Substitutions in a minibinder directed against a DUF934 domain-containing protein

The surface of the DUF934 domain-containing protein considered here is made up of short helices and their neighbouring loops, and carries a mixture of charged, aromatic and aliphatic side chains. The binder was a helical miniprotein of 77 residues. All structures and binding outcomes below were computed, and none was measured.

Target sequence: MSDIYRNGRFEPDTWRALGADEALPAAGGVLLSLPRFIAERDAVLGSEAPFGLIVEPGDKLEAVGEDAGRFAVVAVRFPKFADGRGYSHARLLRDRYCFKGELRAIGDVLLDQVPYMLRIGFDTLEVTHGPTRARLEAGQLPLVPYFYQPSTTDAAGPAEGRPWRRRAF

Starting binder sequence: MFELEKLSREELKEDVKEIREKLEEFRRKLGGRLGERYRELAENVEKVAKELEDEGDDVELDFYRYILDTYLEIYGQ

Co-folded model of the target and the binder:
Amino acid sequence: MSDIYRNGRFEPDTWRALGADEALPAAGGVLLSLPRFIAERDAVLGSEAPFGLIVEPGDKLEAVGEDAGRFAVVAVRFPKFADGRGYSHARLLRDRYCFKGELRAIGDVLLDQVPYMLRIGFDTLEVTHGPTRARLEAGQLPLVPYFYQPSTTDAAGPAEGRPWRRRAF
Amino acid sequence: MFELEKLSREELKEDVKEIREKLEEFRRKLGGRLGERYRELAENVEKVAKELEDEGDDVELDFYRYILDTYLEIYGQ
């Protein structure tokens, strides 16, 4: 049985990827690739059923545009630990397209990424790596040495030897 | 939720230089203990550096800084 990490625990996952030759189910509950969404746009937008989207690292979210808000779930794929493109997609979804639904990280999710994924706005994580899952089940995350806090005070400005700075909302 | 300020191209180039220095420190201190992760990070840092001229994506660089700082603190004894 598939499950998903949310709010510090694993719970049953009710979503599945739409099969390559599968017709859109009337009840929804499936995640579409970007090409399938483009091909099925009118059917998806005309339905009240819940649908989701899978975003691959090379996908261009401009093709989704304002329609991003119609999805209950957007799942962003991280095919490898060091592939950082999914973080850029997450920022675009939250900031540019104001996506308010469930933002999900899928693929090769490892423990060391988890604090950063949660901080950048991921709500849920698909975790297939056994050691990572075990640590998350135990409530154990790696230390985040970056700062004690990104904090509301934003104590590290540009003059702190970094040419950029984090801001908390 | 947080938001990163978009940096100028010169500021992004300085970030890449800093991250490359962290990669070298990481390699020196840790050797082969995280060898595959080092290779993946190094390859993607260079890919992003090559693309800076056209796009200026600072979110990937922020992740690379985060993860290298994490590893240097945890494993860099």

Each trial made one or more substitutions in the binder and was compared with the incumbent, the best design up to that point. The first incumbent was the starting design, which could not be placed reliably on the target.

Trial 1 combined N44K in helix 2 with R65N in helix 3, neither of which had an assignable contact beforehand. With these substitutions, predicted affinity decreased. The variant also lacked a dependable pose, so the contacts offered no explanation, and the starting design was retained.

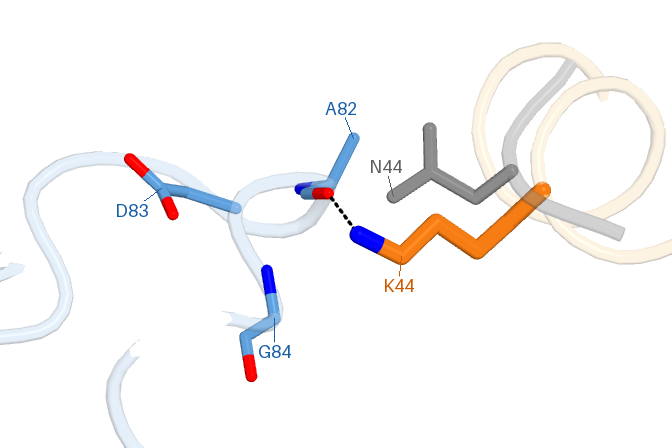
N44K near target A82, D83 and G84, with the old side chain gray, the new one orange and target residues blue, as in all close-ups. Each close-up shows one of several predicted models, with close polar atoms joined by dashes; the text goes by what most predictions agree on, which may be fewer bonds.

Trial 2 made I67P in helix 3, where the isoleucine likewise had no known partner. The variant's modelled engagement with the target faded, and it was discarded. Its placement remained uncertain. Proline cannot donate a backbone hydrogen bond and may have disrupted the helix.

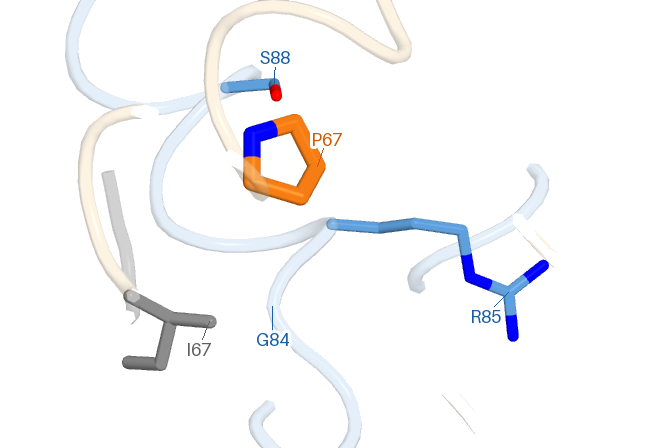
I67P near target G84, R85 and S88, with the earlier binder superposed on the variant's pose.

Trial 3 made Y66W, also in helix 3, replacing a tyrosine whose contacts could not be defined. The prediction was that this substitution strengthened binding. The design now had a credible pose, with W66 lying against target P115 and Y116. The broader indole probably covered the proline and aromatic rings better than tyrosine could. Y66W was carried forward.

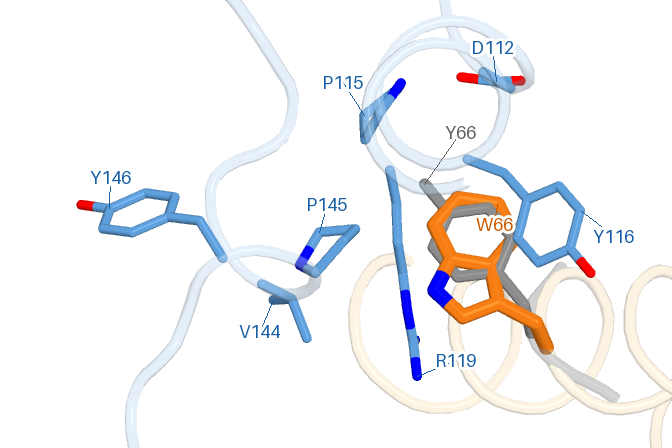
Y66W with nearby target residues, including D112, P115, Y116 and R119.

Trial 4 paired K47D in helix 2 with D62Y in helix 3. K47 had sat near the similarly charged target R85, while D62 had hydrogen-bonded to target Y116 and packed against it and P163. Affinity was expected to fall, and the pair was dropped. No reliable pose survived. Losing the aspartate's hydrogen bond may have outweighed any relief of repulsion, although the two effects were not separated.

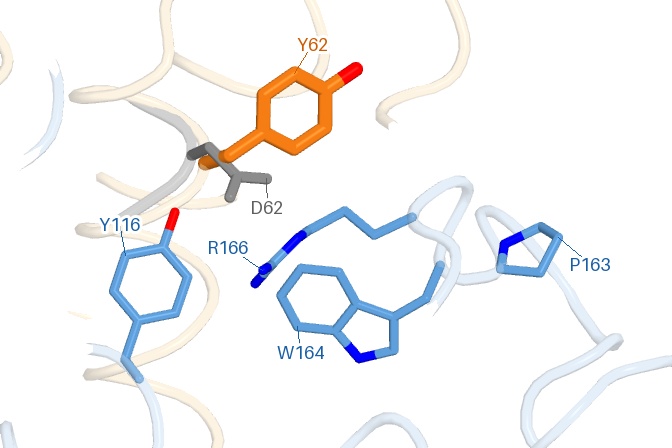
D62Y beside target Y116, P163, W164 and R166.

Trial 5 made F2Y in the N-terminal loop, where the phenylalanine had only grazed target R91 and D95. Computed engagement faded sharply, and F2 was kept. The variant could no longer be positioned with confidence. Such marginal contacts did not explain so large a response to one added hydroxyl.

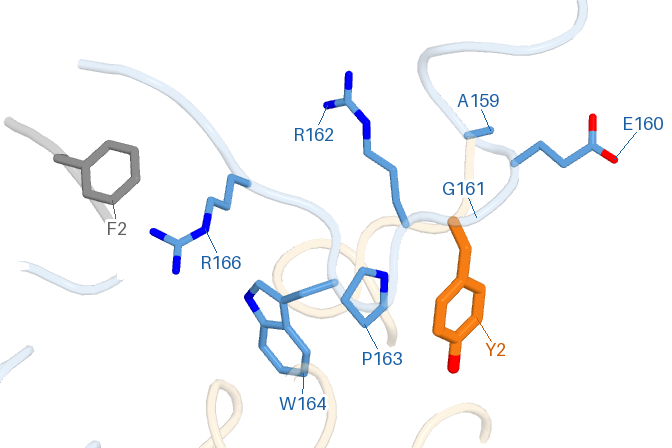
F2Y superposed on the incumbent's pose, near the target loop that includes E160, R162 and P163.

Trial 6 introduced G56Y and T70R in helix 3. G56 had made no consistent target contact, and T70 had brushed target P145. Together the substitutions were predicted to strengthen binding greatly. In a shifted pose, Y56 packed against target S88, R91, L92 and D95 and made a backbone hydrogen bond to S88, whereas R70 only skimmed target P142, L143 and V144. Binder E55 gained a salt bridge with target R96, and binder E60 a backbone hydrogen bond to S88. Binder L4 moved from target R91 to D95, and binder Y64 lost its hydrogen bond to the target A82 backbone. A ring spread along the target helix, where glycine had offered no side chain, was a plausible source of the gain, but this trial did not isolate it. Both substitutions entered the incumbent.

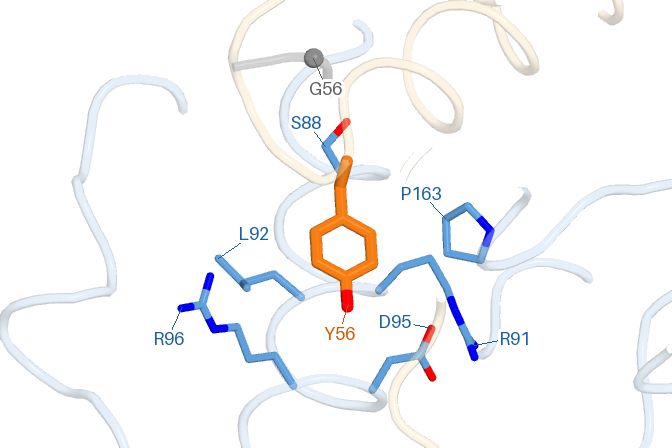
G56Y among target S88, R91, L92, D95 and R96, with the earlier binder superposed on the variant's pose.

Trial 7 made Y56F, R65I and Y71R, all in helix 3. Y56 had held the contacts just described, and R65 had had no regular partner. Y71 had packed against target F81 and D112 and hydrogen-bonded to D112. Predicted affinity dropped steeply, and the set was rejected. The pose became uncertain. Two tyrosine hydroxyls and the ring beside F81 had been removed at once, so the loss could not be assigned to one position.

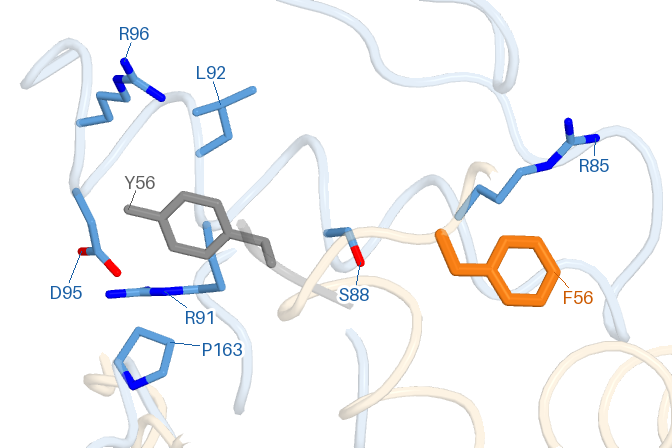
Y56F superposed on the incumbent's pose, beside target S88, R91, L92 and D95.

Trial 8 made D58Y in helix 3, where the aspartate had lightly touched target R162, W164 and R165. The variant's engagement was computed to remain about steady. The pose shifted, and Y58 packed against W164 and R165. The added aromatic contact may have been offset by the loss of a negative charge near two arginines. The incumbent was unchanged.

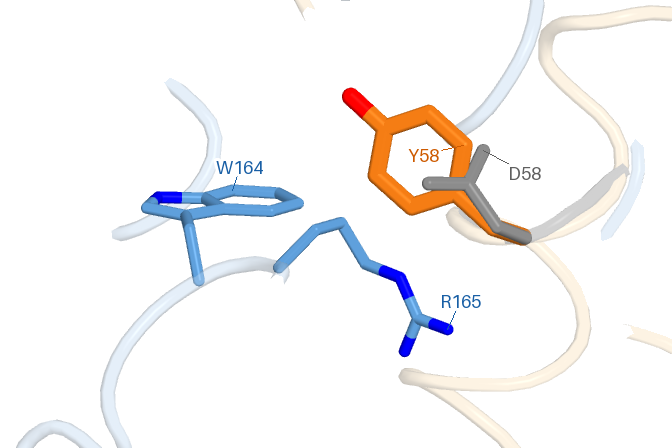
D58Y beside target W164 and R165, with the earlier binder superposed on the variant's pose.

Trial 9 combined E5N in helix 1 with E55I and F63M in helix 3. E5 had grazed target R162, and E55 had packed against and formed a salt bridge with target R96. F63 had rested on target G84, Y87 and Y116, with a backbone hydrogen bond to Y116. The expectation was that these changes weakened binding severely, and none was kept. No trustworthy pose remained. Removal of the ion pair or of the ring contacting both target tyrosines could each have contributed.

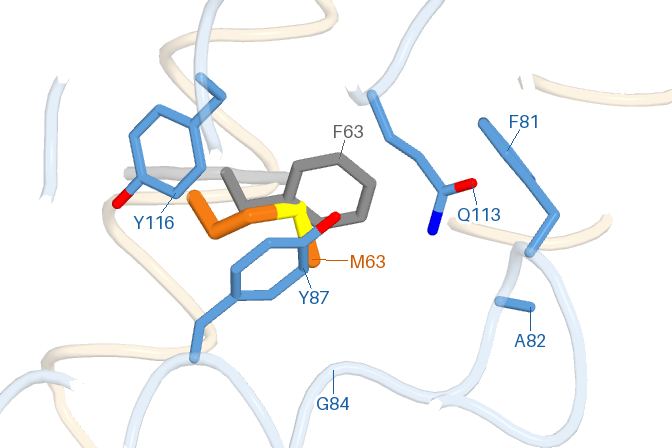
F63M among target residues including F81, G84, Y87 and Y116.

Trial 10 made K6E in helix 1 and N44F in helix 2. K6 had lacked a stable target contact, and N44 had hydrogen-bonded to the backbone of target A82. With this pair, modelled affinity decreased greatly. E6 also found no steady partner, while F44 packed against target K80, A82 and D83. The binder shifted, and its D57 gained a hydrogen bond to target S88, but the bond from Y56 to S88, the E55 salt bridge and the L4 contact with target D95 were lost. The new packing apparently did not compensate for the disturbance around binder residues 55 and 56. The pair was not adopted.

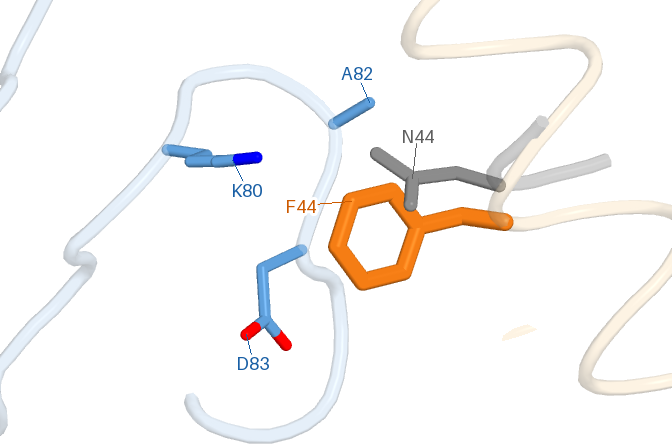
N44F beside target K80, A82 and D83.

Trial 11 made D15M in helix 1 and E55D and E60R in helix 3. D15 had had no persistent contact, E55 had paired with target R96, and E60 had packed against target G84 and R85 besides its backbone bond to S88. Predicted engagement stayed roughly level, so the incumbent stood. M15 remained off the interface, D55 preserved the salt bridge, and R60 kept the packing but not the bond to S88. As the pose moved, binder N44 exchanged its hydrogen bond to target A82 for packing, F63 reached target F81, and Y64 bonded to the A82 backbone. Binder L41 and V59 lost contact with target A82 and S88, respectively. These gains and losses may have balanced, and the shorter acid seemed adequate at position 55.

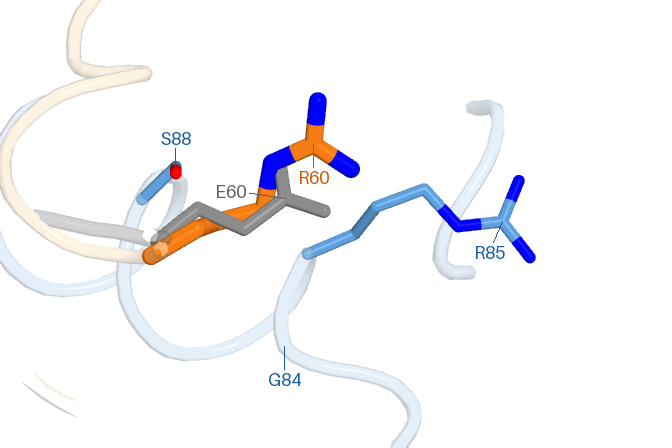
E60R beside target G84, R85 and S88.

Trial 12 made E40R in helix 2, where the glutamate had been in slight contact with target K80, F81 and A82. This substitution was predicted to weaken binding markedly and was discarded. The variant had no well-defined pose. The charge reversal may have introduced repulsion from K80, although the original contacts were too light to establish this.

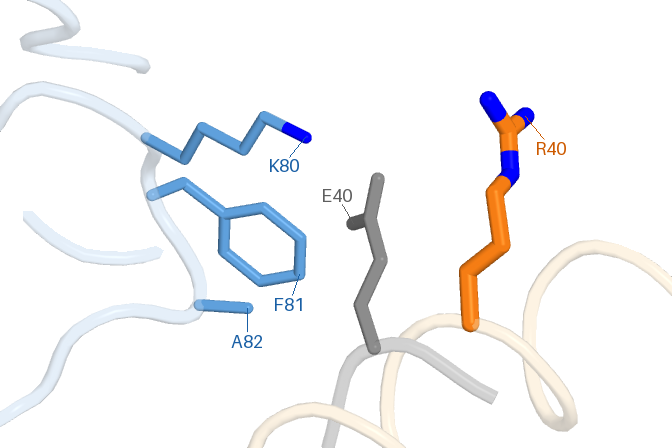
E40R superposed on the incumbent's pose, near target K80, F81 and A82.

Trial 13 paired R37Q in helix 2 with E60M in helix 3. R37 had packed against target F81, and E60 had contacted target G84, R85 and S88. Computed affinity fell substantially, and neither change was retained. Q37 had no steady contact, and M60 touched only G84. The binder moved much as in trial 10, losing the E55 salt bridge and the Y56 bond to S88 while D57 bonded to S88 instead. Binder L4 passed from target D95 to L92, and Y64 bonded to the target A82 backbone. Since arginine had been tolerated at position 60 in trial 11, a glutamate there seemed dispensable, leaving the loss of R37 or a poor fit of methionine as possible causes.

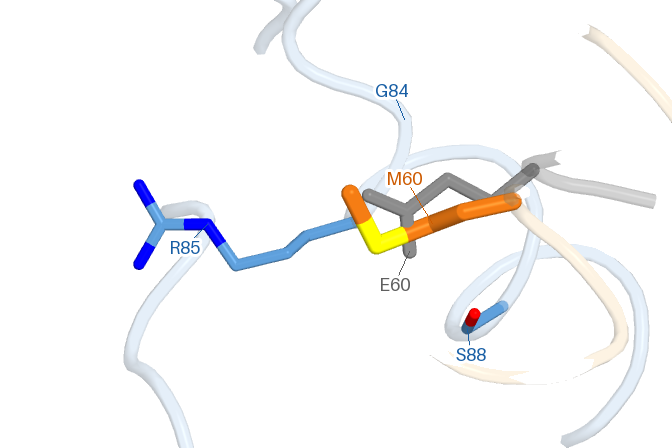
E60M beside target G84, R85 and S88.

Trial 14 brought together K6E, N44F and D58Y. In the incumbent, K6 had had no regular partner, N44 had bonded to the target A82 backbone, and D58 had grazed target R162, W164 and R165. The variant's predicted engagement intensified. E6 remained uninvolved, F44 packed against target K80, A82 and D83, and Y58 lay against target W164 and R165 and now also F169. The pose shifted, adding the bond from binder Y64 to the A82 backbone and removing the contacts of binder L4 with target D95 and binder F63 with target G84. Unlike in trial 10, the E55 salt bridge and the Y56 bond survived. The first two substitutions had been strongly unfavorable as a pair and the third neutral alone, so the benefit depended on the combination. Y58 may have steadied a pose that could accommodate F44. All three were carried forward.

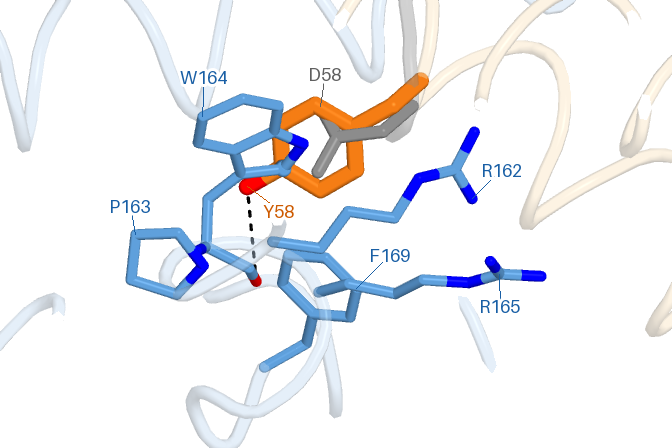
D58Y among target R162, P163, W164, R165 and F169.

Trial 15 made Y56V alone. The tyrosine had packed against target R91, L92 and D95 and kept its backbone bond to S88. The prediction was that binding weakened greatly, and Y56 was retained. V56 made no consistent contact. In the altered pose, binder D57 bonded to S88 and Y58 reached target P163, but the E55 salt bridge and a bond from binder Y64 to the target G84 backbone disappeared. Valine, like the original glycine, was probably too short to reach the target helix, and it also favors helices poorly. This supported a substantial role for Y56 in trial 6.

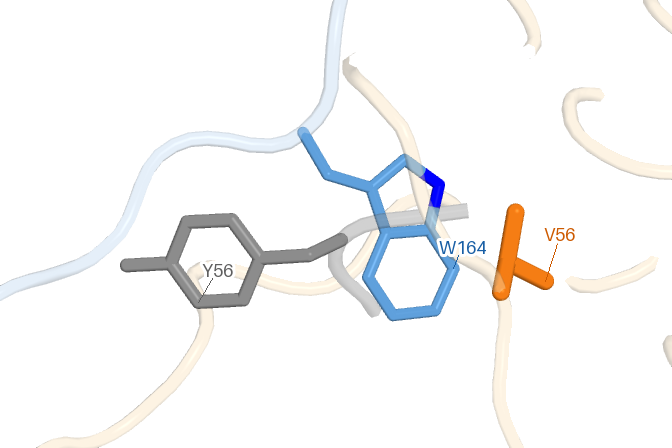
Y56V with target W164, the earlier binder being superposed on the variant's pose.

Trial 16 combined L4N in helix 1 with F44Y in helix 2. L4 had by then ceased to contact the target consistently, and F44 had packed against target K80, A82 and D83. Affinity was expected to stay about the same. N4 made no steady contact, and Y44 covered the same three residues, suggesting that the added hydroxyl contributed little. The incumbent was kept.

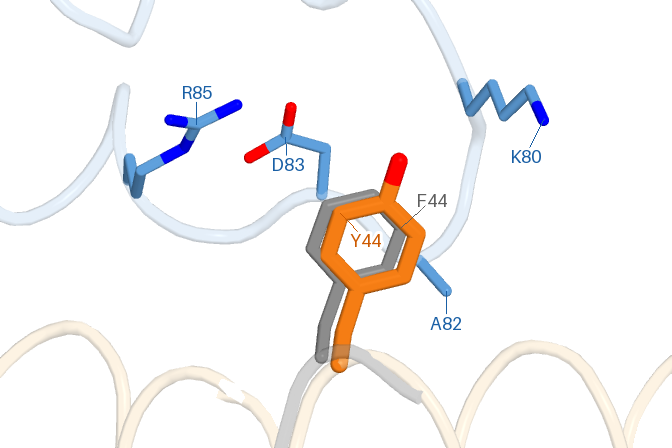
F44Y beside target K80, A82, D83 and R85.

The best design overall was that of trial 14, which carried K6E, N44F, G56Y, D58Y, Y66W and T70R. It had a confidently modelled interface and was predicted to bind far better than the starting design.

Final binder sequence: MFELEELSREELKEDVKEIREKLEEFRRKLGGRLGERYRELAEFVEKVAKELEDEYDYVELDFYRWILDRYLEIYGQ

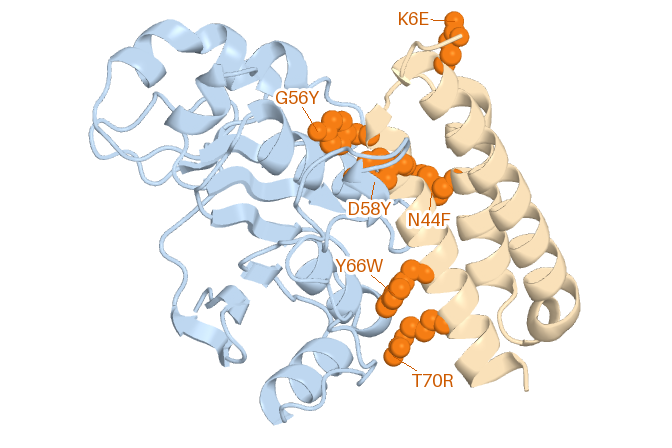
The final complex, with the target pale blue, the binder pale orange and side chains that differ from the start shown as orange spheres.

The predictions favored a binder whose third helix presented large aromatic side chains to several target patches. The best-supported choices, each tested singly, were tyrosine at binder position 56, against target R91, L92 and D95, and tryptophan at 66, against target P115 and Y116. Between them, binder V59 packed against target Y87, S88, R91, I120 and F169, and F63 against Y87 and Y116. Target F81 was contacted by binder R37, L41, I67 and Y71. Tyrosine at binder position 58, on target W164, R165 and F169, and phenylalanine at 44, on the loop around target A82, were favored only together and in the presence of K6E. Tyrosine served about equally at 44.

Complementary polar groups accompanied this packing in the final model. An acid at binder position 55 paired with target R96, binder D62 with target R119 and Y116, and binder E11 and D15 with target R162, although the importance of each was not tested alone. Binder R37 and Y71 engaged target D112, and binder Y64 bonded to the backbone of target A82 and G84. The predictions argued against a small side chain at binder position 56, proline at 67, arginine at 40 and, for unclear reasons, tyrosine at 2. They also disfavored combinations that removed D62, F63, Y71 or R37, or that shifted the binder so as to break both the salt bridge to target R96 and the bond from Y56 to target S88.